# Mutating an antibody against an ABM domain-containing protein

The target is an ABM domain-containing protein from Pseudomonadota.

Target sequence: MIHEIAQITIKPGMEAQFEAGVAQAKPLFLRARGCHGLNLQRSIEEPSRYTLVVAWETVEDHMVHFRESDDFQTWRKLVGDCFVAPPQVHHVNTVI

Starting antibody Fv, numbered sequentially along each chain: VH: QVQLQESGPGLVKPSETLSLTCTVSGGFISNQMWSWIRQPPGKGLEWIGYIFLGGITRYNPSLKSRVTISVDTSKKQFSLKLSSVTAADTAVYYCARLQFGLFDDAFDIWGQGTMVTVSS VL: QSALTQPASVSGSPGQSITISCTGTSSNIGGYGAVSWYQQHPGKAPKFMIYDVSRRASGVSNRFSGSKSGNTASLTISGLQAEDEADYYCSSSDSKRIFAFGGGTKLTVL

The two are predicted to dock like this:
Amino acid sequence: MIHEIAQITIKPGMEAQFEAGVAQAKPLFLRARGCHGLNLQRSIEEPSRYTLVVAWETVEDHMVHFRESDDFQTWRKLVGDCFVAPPQVHHVNTVI
Amino acid sequence: QVQLQESGPGLVKPSETLSLTCTVSGGFISNQMWSWIRQPPGKGLEWIGYIFLGGITRYNPSLKSRVTISVDTSKKQFSLKLSSVTAADTAVYYCARLQFGLFDDAFDIWGQGTMVTVSS
Amino acid sequence: QSALTQPASVSGSPGQSITISCTGTSSNIGGYGAVSWYQQHPGKAPKFMIYDVSRRASGVSNRFSGSKSGNTASLTISGLQAEDEADYYCSSSDSKRIFAFGGGTKLTVL
Repeated sequence: MIHEIAQITIKPGMEAQFEAGVAQAKPLFLRARGCHGLNLQRSIEEPSRYTLVVAWETVEDHMVHFRESDDFQTWRKLVGDCFVAPPQVHHVNTVI
Repeated sequence: QVQLQESGPGLVKPSETLSLTCTVSGGFISNQMWSWIRQPPGKGLEWIGYIFLGGITRYNPSLKSRVTISVDTSKKQFSLKLSSVTAADTAVYYCARLQFGLFDDAFDIWGQGTMVTVSS
Repeated sequence: QSALTQPASVSGSPGQSITISCTGTSSNIGGYGAVSWYQQHPGKAPKFMIYDVSRRASGVSNRFSGSKSGNTASLTISGLQAEDEADYYCSSSDSKRIFAFGGGTKLTVL
């Protein structure tokens, strides 16, 4: 079990649209091979900044199986216009 | 600022292996997608392949049987090996970074390029 | 897979607008394939200009704009300047992450 961490900055005023887009995309993630959950966290200190956390069995489930799916294209369409800049994405293991 | 620098022999004999290295400075090599692209003299750009850390690779089908791309994280380098070269492999070779994440279809940072000539 | 099709050359006068086309297939540009554009001056590396069809790279003038319709992407340069004289390349990928470049277009500013 690994986690995808996406650090996201949203265009001011598009926060509600972005949150709605992620909510619509949640089923696309949950049906994806190897996905075990998704949550979206909003920064308290910087309200236009978000962290998207996705649990995957493997990095390949994210970067190959999901990335190469039609659902990924739907996901990009739902939220892509909300970003100030490309999100910063990395993968982590839970160690504690 | 992330910068990329190609290095390697400028002359390679036919049937041998072309070997190039790209050194990454000003950033992390992990969590990025690293690509090689070439340009024969007076011609257009040709994508060779990319690597994501952990061994996920994609190669141009026309070159796939001859190409290996690898990463050395301790040296902050990624490399290209192209086997069984001919005169048709003479080109300027660029290393480049693919944007990572949702917009990973574009090469946002390029090296200066290095000329490789395949000749006896 | 196959190279994307671009005109070999286009020309324009200072202050005019010009458009460079890039034609692919339904499996790349016409489908989900994002389109990017690169500017290359003689003897230099390509410069990142446009990604995801219409998004400008950081520091790129708003004189540069991108669009697509069907299997054809377009780069439009408004207010043409002498320094815009360069080769321009489009790129796209298919759903299997195989990238292709266009053949390049030489822009001449007259």

All the structures and changes in binding described here are computed predictions, not measurements.

## 1. What does light-chain R97L do?

Result: The mutation is expected to reduce affinity sharply. In CDR-L3, Arg97 rests against target Arg67 and Glu68, despite sharing a positive charge with the former. The leucine mutant cannot be placed reliably on the target, so its contacts are unknown, and arginine stays.

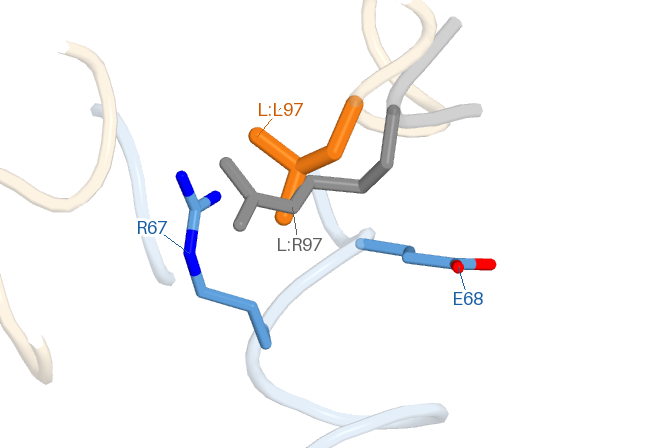
Light-chain R97L, with the old side chain in gray, the new one in orange, and target Arg67 and Glu68 in blue. In every panel, a dashed line is a polar contact in that particular model; the discussion ignores those that don't recur across predictions.

## 2. How does heavy-chain N31D fare?

Result: Predicted affinity is essentially unchanged. Asn31 in CDR-H1 lies against target His90, and aspartate does the same. Heavy-chain Leu53 also picks up target Val59, but with no clear benefit overall, the mutation is set aside.

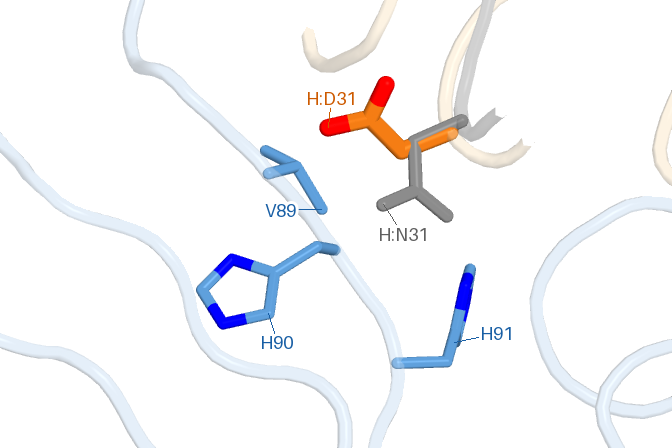
Heavy-chain N31D with target Val89, His90 and His91.

## 3. What happens with heavy-chain F52I?

Result: Affinity is expected to stay about level, so Phe52 remains. This CDR-H2 ring touches target Met63 and His91, while isoleucine keeps only Met63. Elsewhere in the heavy chain, Leu53 gains target Val59 and His91, Met33 meets target Arg67, and Asp105 loses its salt bridge to that arginine. The gains and losses may cancel.

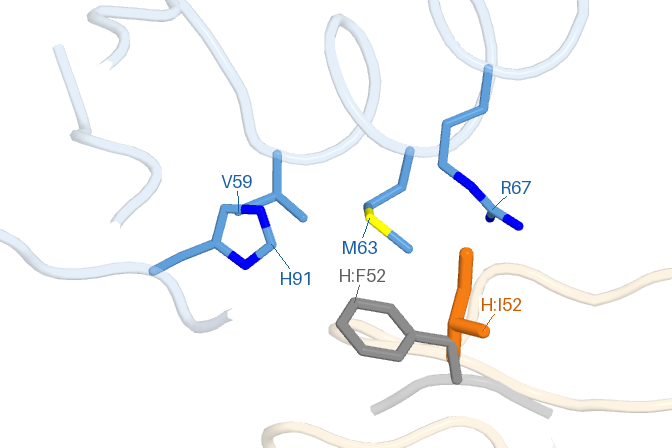
Heavy-chain F52I with target Val59, Met63, Arg67 and His91.

## 4. Does heavy-chain I56L change binding?

Result: No real shift in affinity is expected. Ile56 in CDR-H2 contacts target Glu60 and Val64. Leucine holds only Val64, while heavy-chain Leu53 gains target Val59. The two equally sized hydrophobic side chains seem to serve about equally well, and isoleucine is retained.

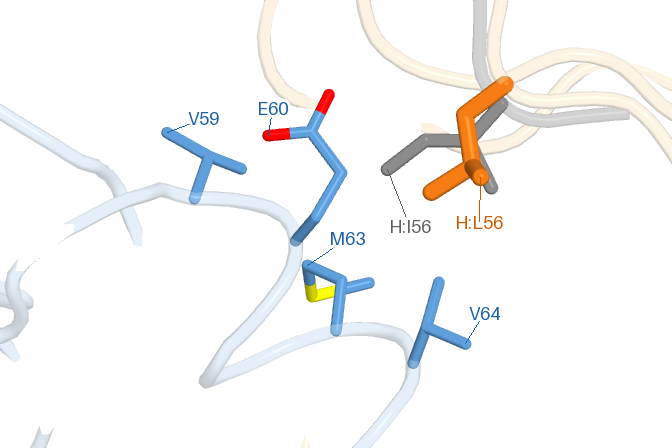
Heavy-chain I56L with target Val59, Glu60, Met63 and Val64.

## 5. What comes of heavy-chain L102R?

Result: This mutation is expected to reduce affinity and is dropped. Leu102 in CDR-H3 nestles against target Phe72, Arg76 and Phe83, and makes a backbone hydrogen bond to Arg76. The arginine mutant has no dependable modelled pose, but a charge plausibly fits poorly among those aromatic rings.

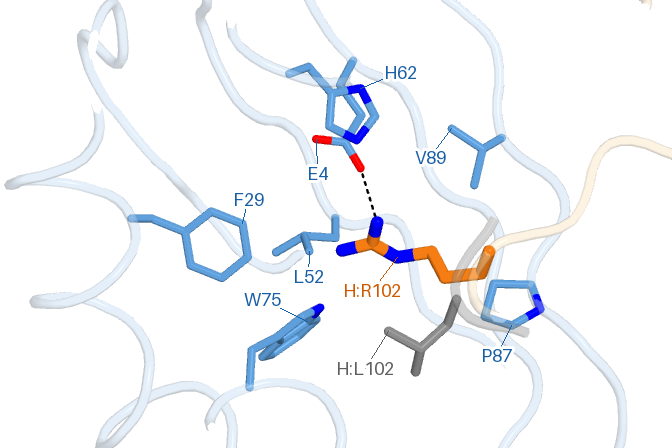
Heavy-chain L102R with target residues including Glu4, Trp75, Pro87 and Val89.

## 6. How does heavy-chain D105K affect binding?

Result: A large reduction in affinity is expected, so Asp105 stays. This CDR-H3 residue forms salt bridges with target Arg67 and Arg76. Lysine would replace that attraction with repulsion, a likely explanation, although the mutant's pose is too uncertain to show it.

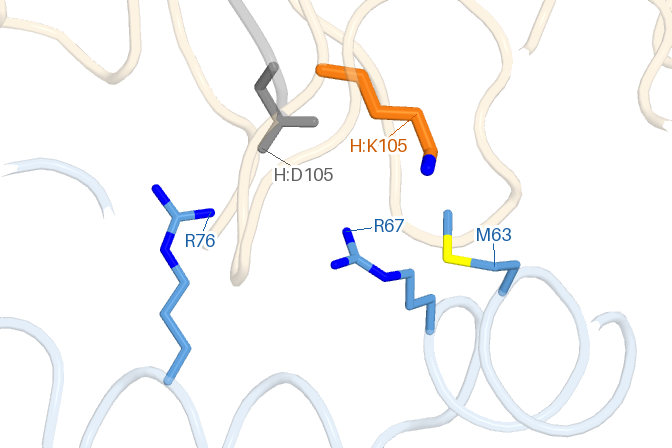
Heavy-chain D105K with target Met63, Arg67 and Arg76.

## 7. What about light-chain R97N?

Result: Asparagine is expected to reduce affinity greatly, leaving the starting antibody as the best design so far. No trustworthy pose shows what replaces the contacts of Arg97 with target Arg67 and Glu68. Since both a hydrophobic and a polar substitute fare badly, arginine's length, its charge near Glu68, or both may matter.

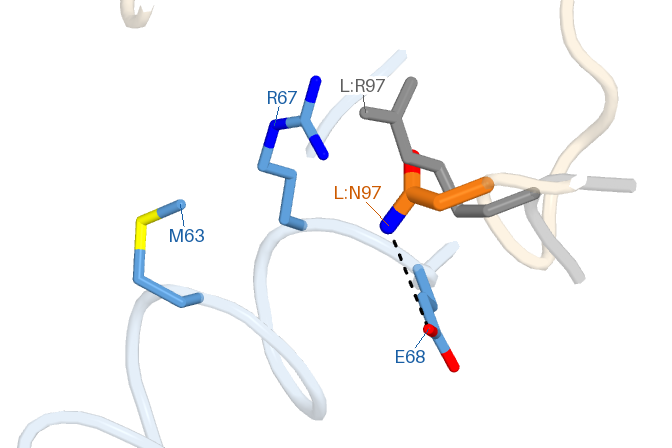
Light-chain R97N with target Met63, Arg67 and Glu68.

## 8. What is the effect of heavy-chain L102F?

Result: The mutation is expected to enhance affinity, making this the best design so far. Phenylalanine keeps leucine's contacts with target Arg76 and Phe83, gives up Phe72 and the backbone hydrogen bond, and adds Trp75, Val79, Gly80 and Pro87. Heavy-chain Leu53 also meets target Val59. The broad ring probably covers this largely hydrophobic patch more fully.

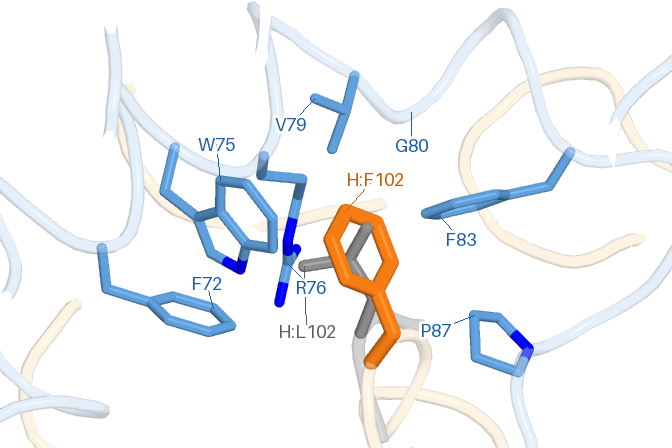
Heavy-chain L102F with target Phe72, Trp75, Arg76, Val79, Gly80, Phe83 and Pro87.

## 9. How does heavy-chain I56L behave alongside L102F?

Result: Expected affinity is much the same as for the best design so far, and the mutation is left out. Of isoleucine's two target partners, leucine now keeps Glu60 and loses Val64. The position seems to tolerate a change of shape at constant size.

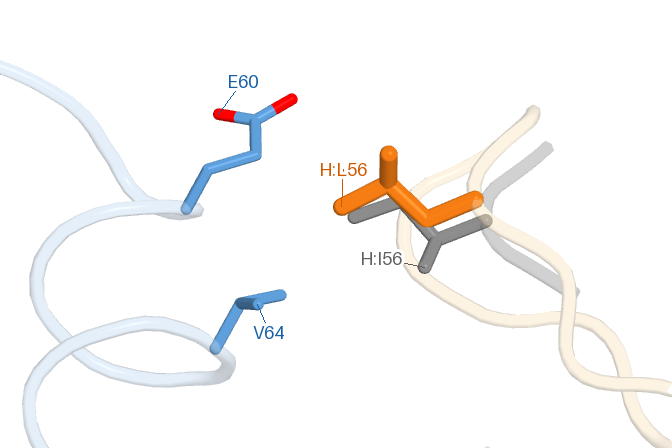
Heavy-chain I56L with target Glu60 and Val64.

## 10. What does heavy-chain I56A do?

Result: Alanine is expected to reduce affinity and is not adopted. It only grazes target Glu60 and Val64, which suggests it is too short to do the job of isoleucine or leucine. Other heavy-chain contacts shift too: Phe102 trades target Arg76, Val79 and Gly80 for Ala6, while Phe103 gains target Arg76 and Phe52 gains target Val59.

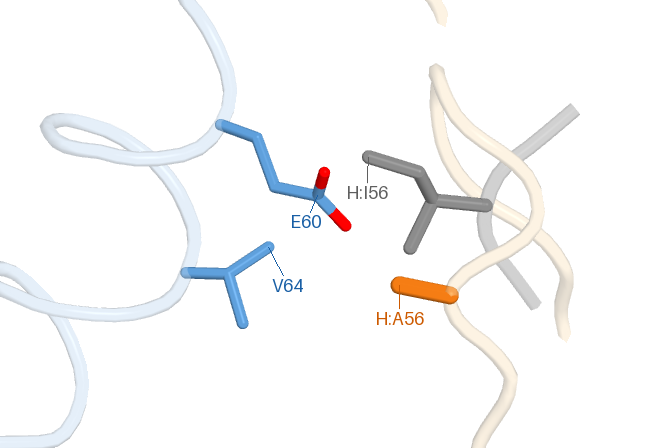
Heavy-chain I56A with target Glu60 and Val64.

## 11. Does heavy-chain G55R make a difference?

Result: Enhanced affinity is expected, and G55R joins L102F in the best design so far. Gly55 in CDR-H2 has no consistent contact with the target, whereas arginine forms a salt bridge with target Glu60. The gain probably comes from reaching this acidic residue without sacrificing an existing contact.

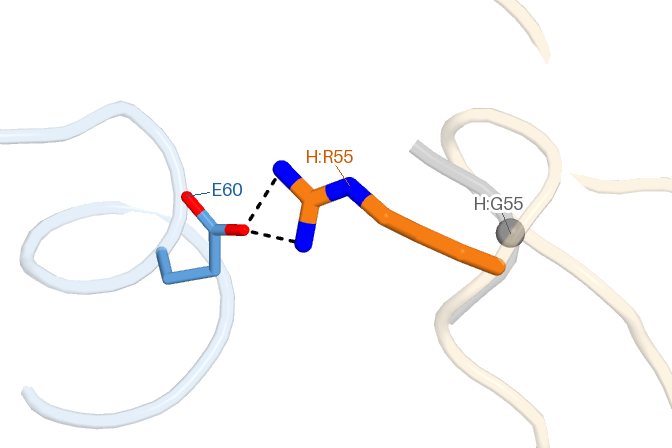
Heavy-chain G55R with target Glu60.

## 12. How does heavy-chain F52I fare in this background?

Result: Predicted affinity again holds steady, and Phe52 stays. Where the ring leans on target Met63, isoleucine merely brushes Met63 and Arg67. Target Arg67 loses its salt bridge to heavy-chain Asp105, but gains a contact with heavy-chain Met33 and hydrogen bonds with heavy-chain Tyr50 and, through its backbone, light-chain Arg97. These may compensate.

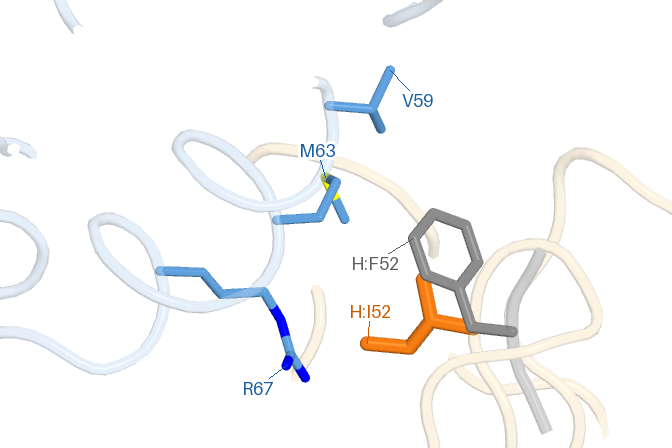
Heavy-chain F52I with target Val59, Met63 and Arg67.

## 13. What happens with heavy-chain F100D?

Result: Aspartate is expected to enhance affinity and is carried forward. Phe100 in CDR-H3 sits against target Met63 and Val89, while aspartate scarcely reaches Met63, so its own contacts do not explain the gain.

Its heavy-chain neighbors rearrange, however. Phe102 takes up target Val89 and releases Arg76, Val79 and Gly80, while Phe103 adds target Phe72 and Trp75. Removing one bulky ring may let the other two settle more favorably.

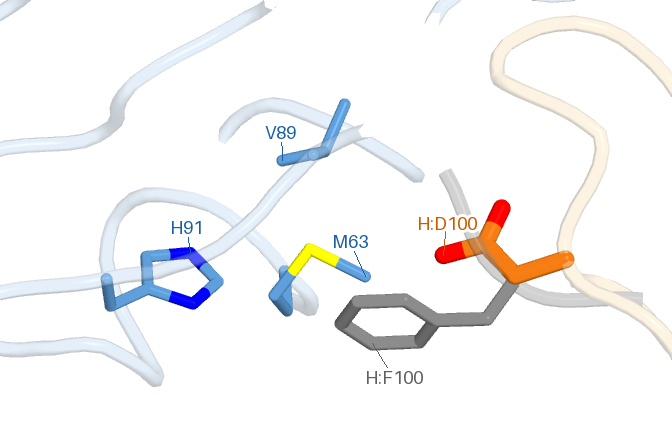
Heavy-chain F100D with target Met63, Val89 and His91.

## 14. What comes of heavy-chain F102I?

Result: The swap is expected to reduce affinity, so Phe102 is kept. Its ring contacts target Trp75, Phe83, Pro87 and Val89. Isoleucine retains only Pro87 and adds a backbone hydrogen bond to target Arg76, apparently too little to replace the ring's coverage. Light-chain Arg55 also ends up near the like charge of target Lys11.

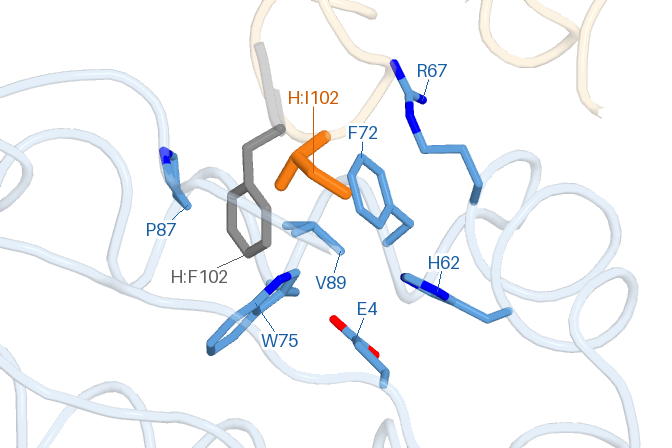
Heavy-chain F102I with target residues including Phe72, Trp75, Pro87 and Val89.

## 15. How does heavy-chain F52Y affect binding?

Result: Reduced affinity is expected, and the mutation is discarded. Both rings contact target Met63, but light-chain Tyr32 loses touch with target Lys77. The contacts offer no clear cause. Since isoleucine is tolerated here, tyrosine's polar hydroxyl may be hard to accommodate.

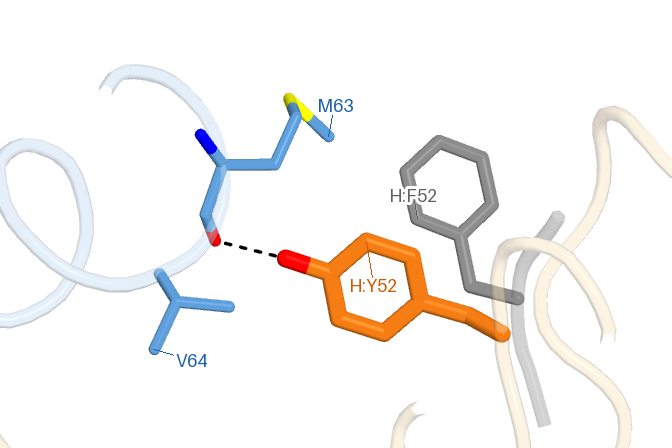
Heavy-chain F52Y with target Met63 and Val64.

## 16. What is the effect of light-chain Y32R?

Result: Arginine here is expected to reduce affinity, so tyrosine remains. Tyr32 in CDR-L1 lies along target Arg76 and Lys77, with a backbone hydrogen bond to Arg76. Arginine loses these contacts and only skims target Glu68 and Gln73. A positive side chain is probably unwelcome beside two basic residues.

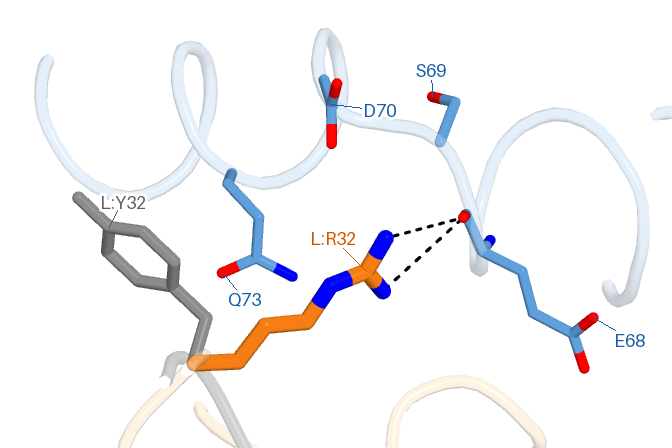
Light-chain Y32R, with the old binder laid onto the new pose, beside target Glu68, Ser69, Asp70 and Gln73.

## 17. What about heavy-chain F103Y?

Result: Adding the hydroxyl is expected to reduce affinity, and Phe103 stays. This CDR-H3 residue contacts target Phe72, Trp75, Arg76, Val79, Gly80 and Phe83, and makes a backbone hydrogen bond to Arg76. Tyrosine keeps only Phe83, suggesting a snug, mostly nonpolar site with little room for a polar tip.

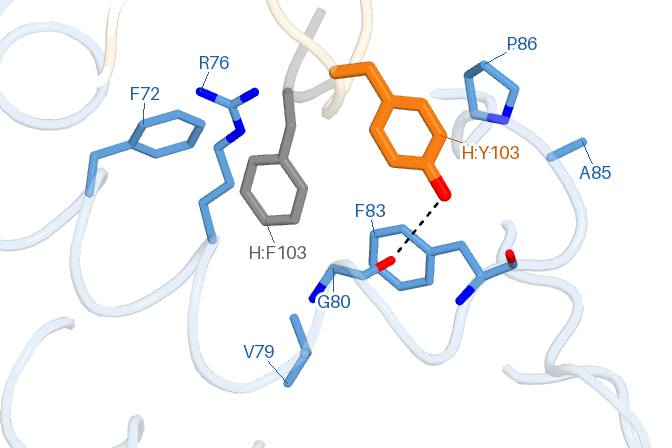
Heavy-chain F103Y with target residues including Phe72, Arg76, Val79, Gly80 and Phe83.

## 18. Does heavy-chain R58K change binding?

Result: Lysine is expected to enhance affinity, and this mutant becomes the best design so far. Either residue at this CDR-H2 position forms a salt bridge with target Glu68, and heavy-chain Ile56 loses its contact with target Val64. These contacts leave the improvement unexplained.

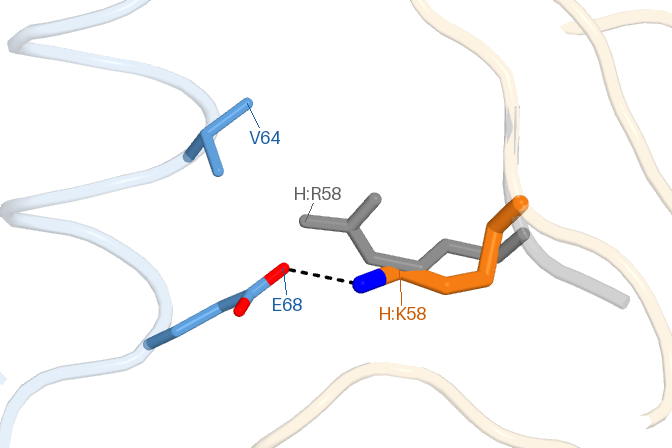
Heavy-chain R58K with target Val64 and Glu68.

## What does this target want from a binder?

The best design overall carries heavy-chain G55R, R58K, F100D and L102F, with the light chain unchanged. Together, these mutations are expected to enhance affinity greatly over the start, and the interface is modelled with confidence.

Final sequence: VH: QVQLQESGPGLVKPSETLSLTCTVSGGFISNQMWSWIRQPPGKGLEWIGYIFLGRITKYNPSLKSRVTISVDTSKKQFSLKLSSVTAADTAVYYCARLQDGFFDDAFDIWGQGTMVTVSS VL: QSALTQPASVSGSPGQSITISCTGTSSNIGGYGAVSWYQQHPGKAPKFMIYDVSRRASGVSNRFSGSKSGNTASLTISGLQAEDEADYYCSSSDSKRIFAFGGGTKLTVL

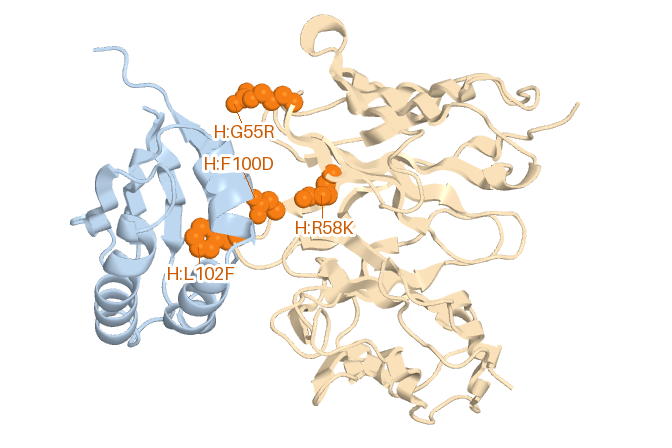
The whole final complex, with the target in pale blue, the binder in pale orange and the side chains that differ from the start as orange spheres.

The predictions favor phenylalanines at heavy-chain positions 102 and 103, covering the hydrophobic patch around target Trp75 and Phe83. Nearby, at heavy-chain position 100, they prefer aspartate to a third ring, even though it hardly meets the target.

Around that core, they favor complementary charges: heavy-chain Arg55 for target Glu60, heavy-chain Lys58 for target Glu68, and heavy-chain Asp105 for target Arg67. Nonpolar side chains suit heavy-chain positions 52 (phenylalanine or isoleucine) and 56 (isoleucine or leucine). Light-chain Tyr32 and Arg97 are worth keeping, the latter despite its closeness to target Arg67.

The largest predicted losses come from reversing the charge of heavy-chain Asp105 or replacing light-chain Arg97. The predictions also argue against arginine at light-chain position 32 and, in the heavy chain, against arginine or isoleucine at 102, alanine at 56, and tyrosine at 52 or 103.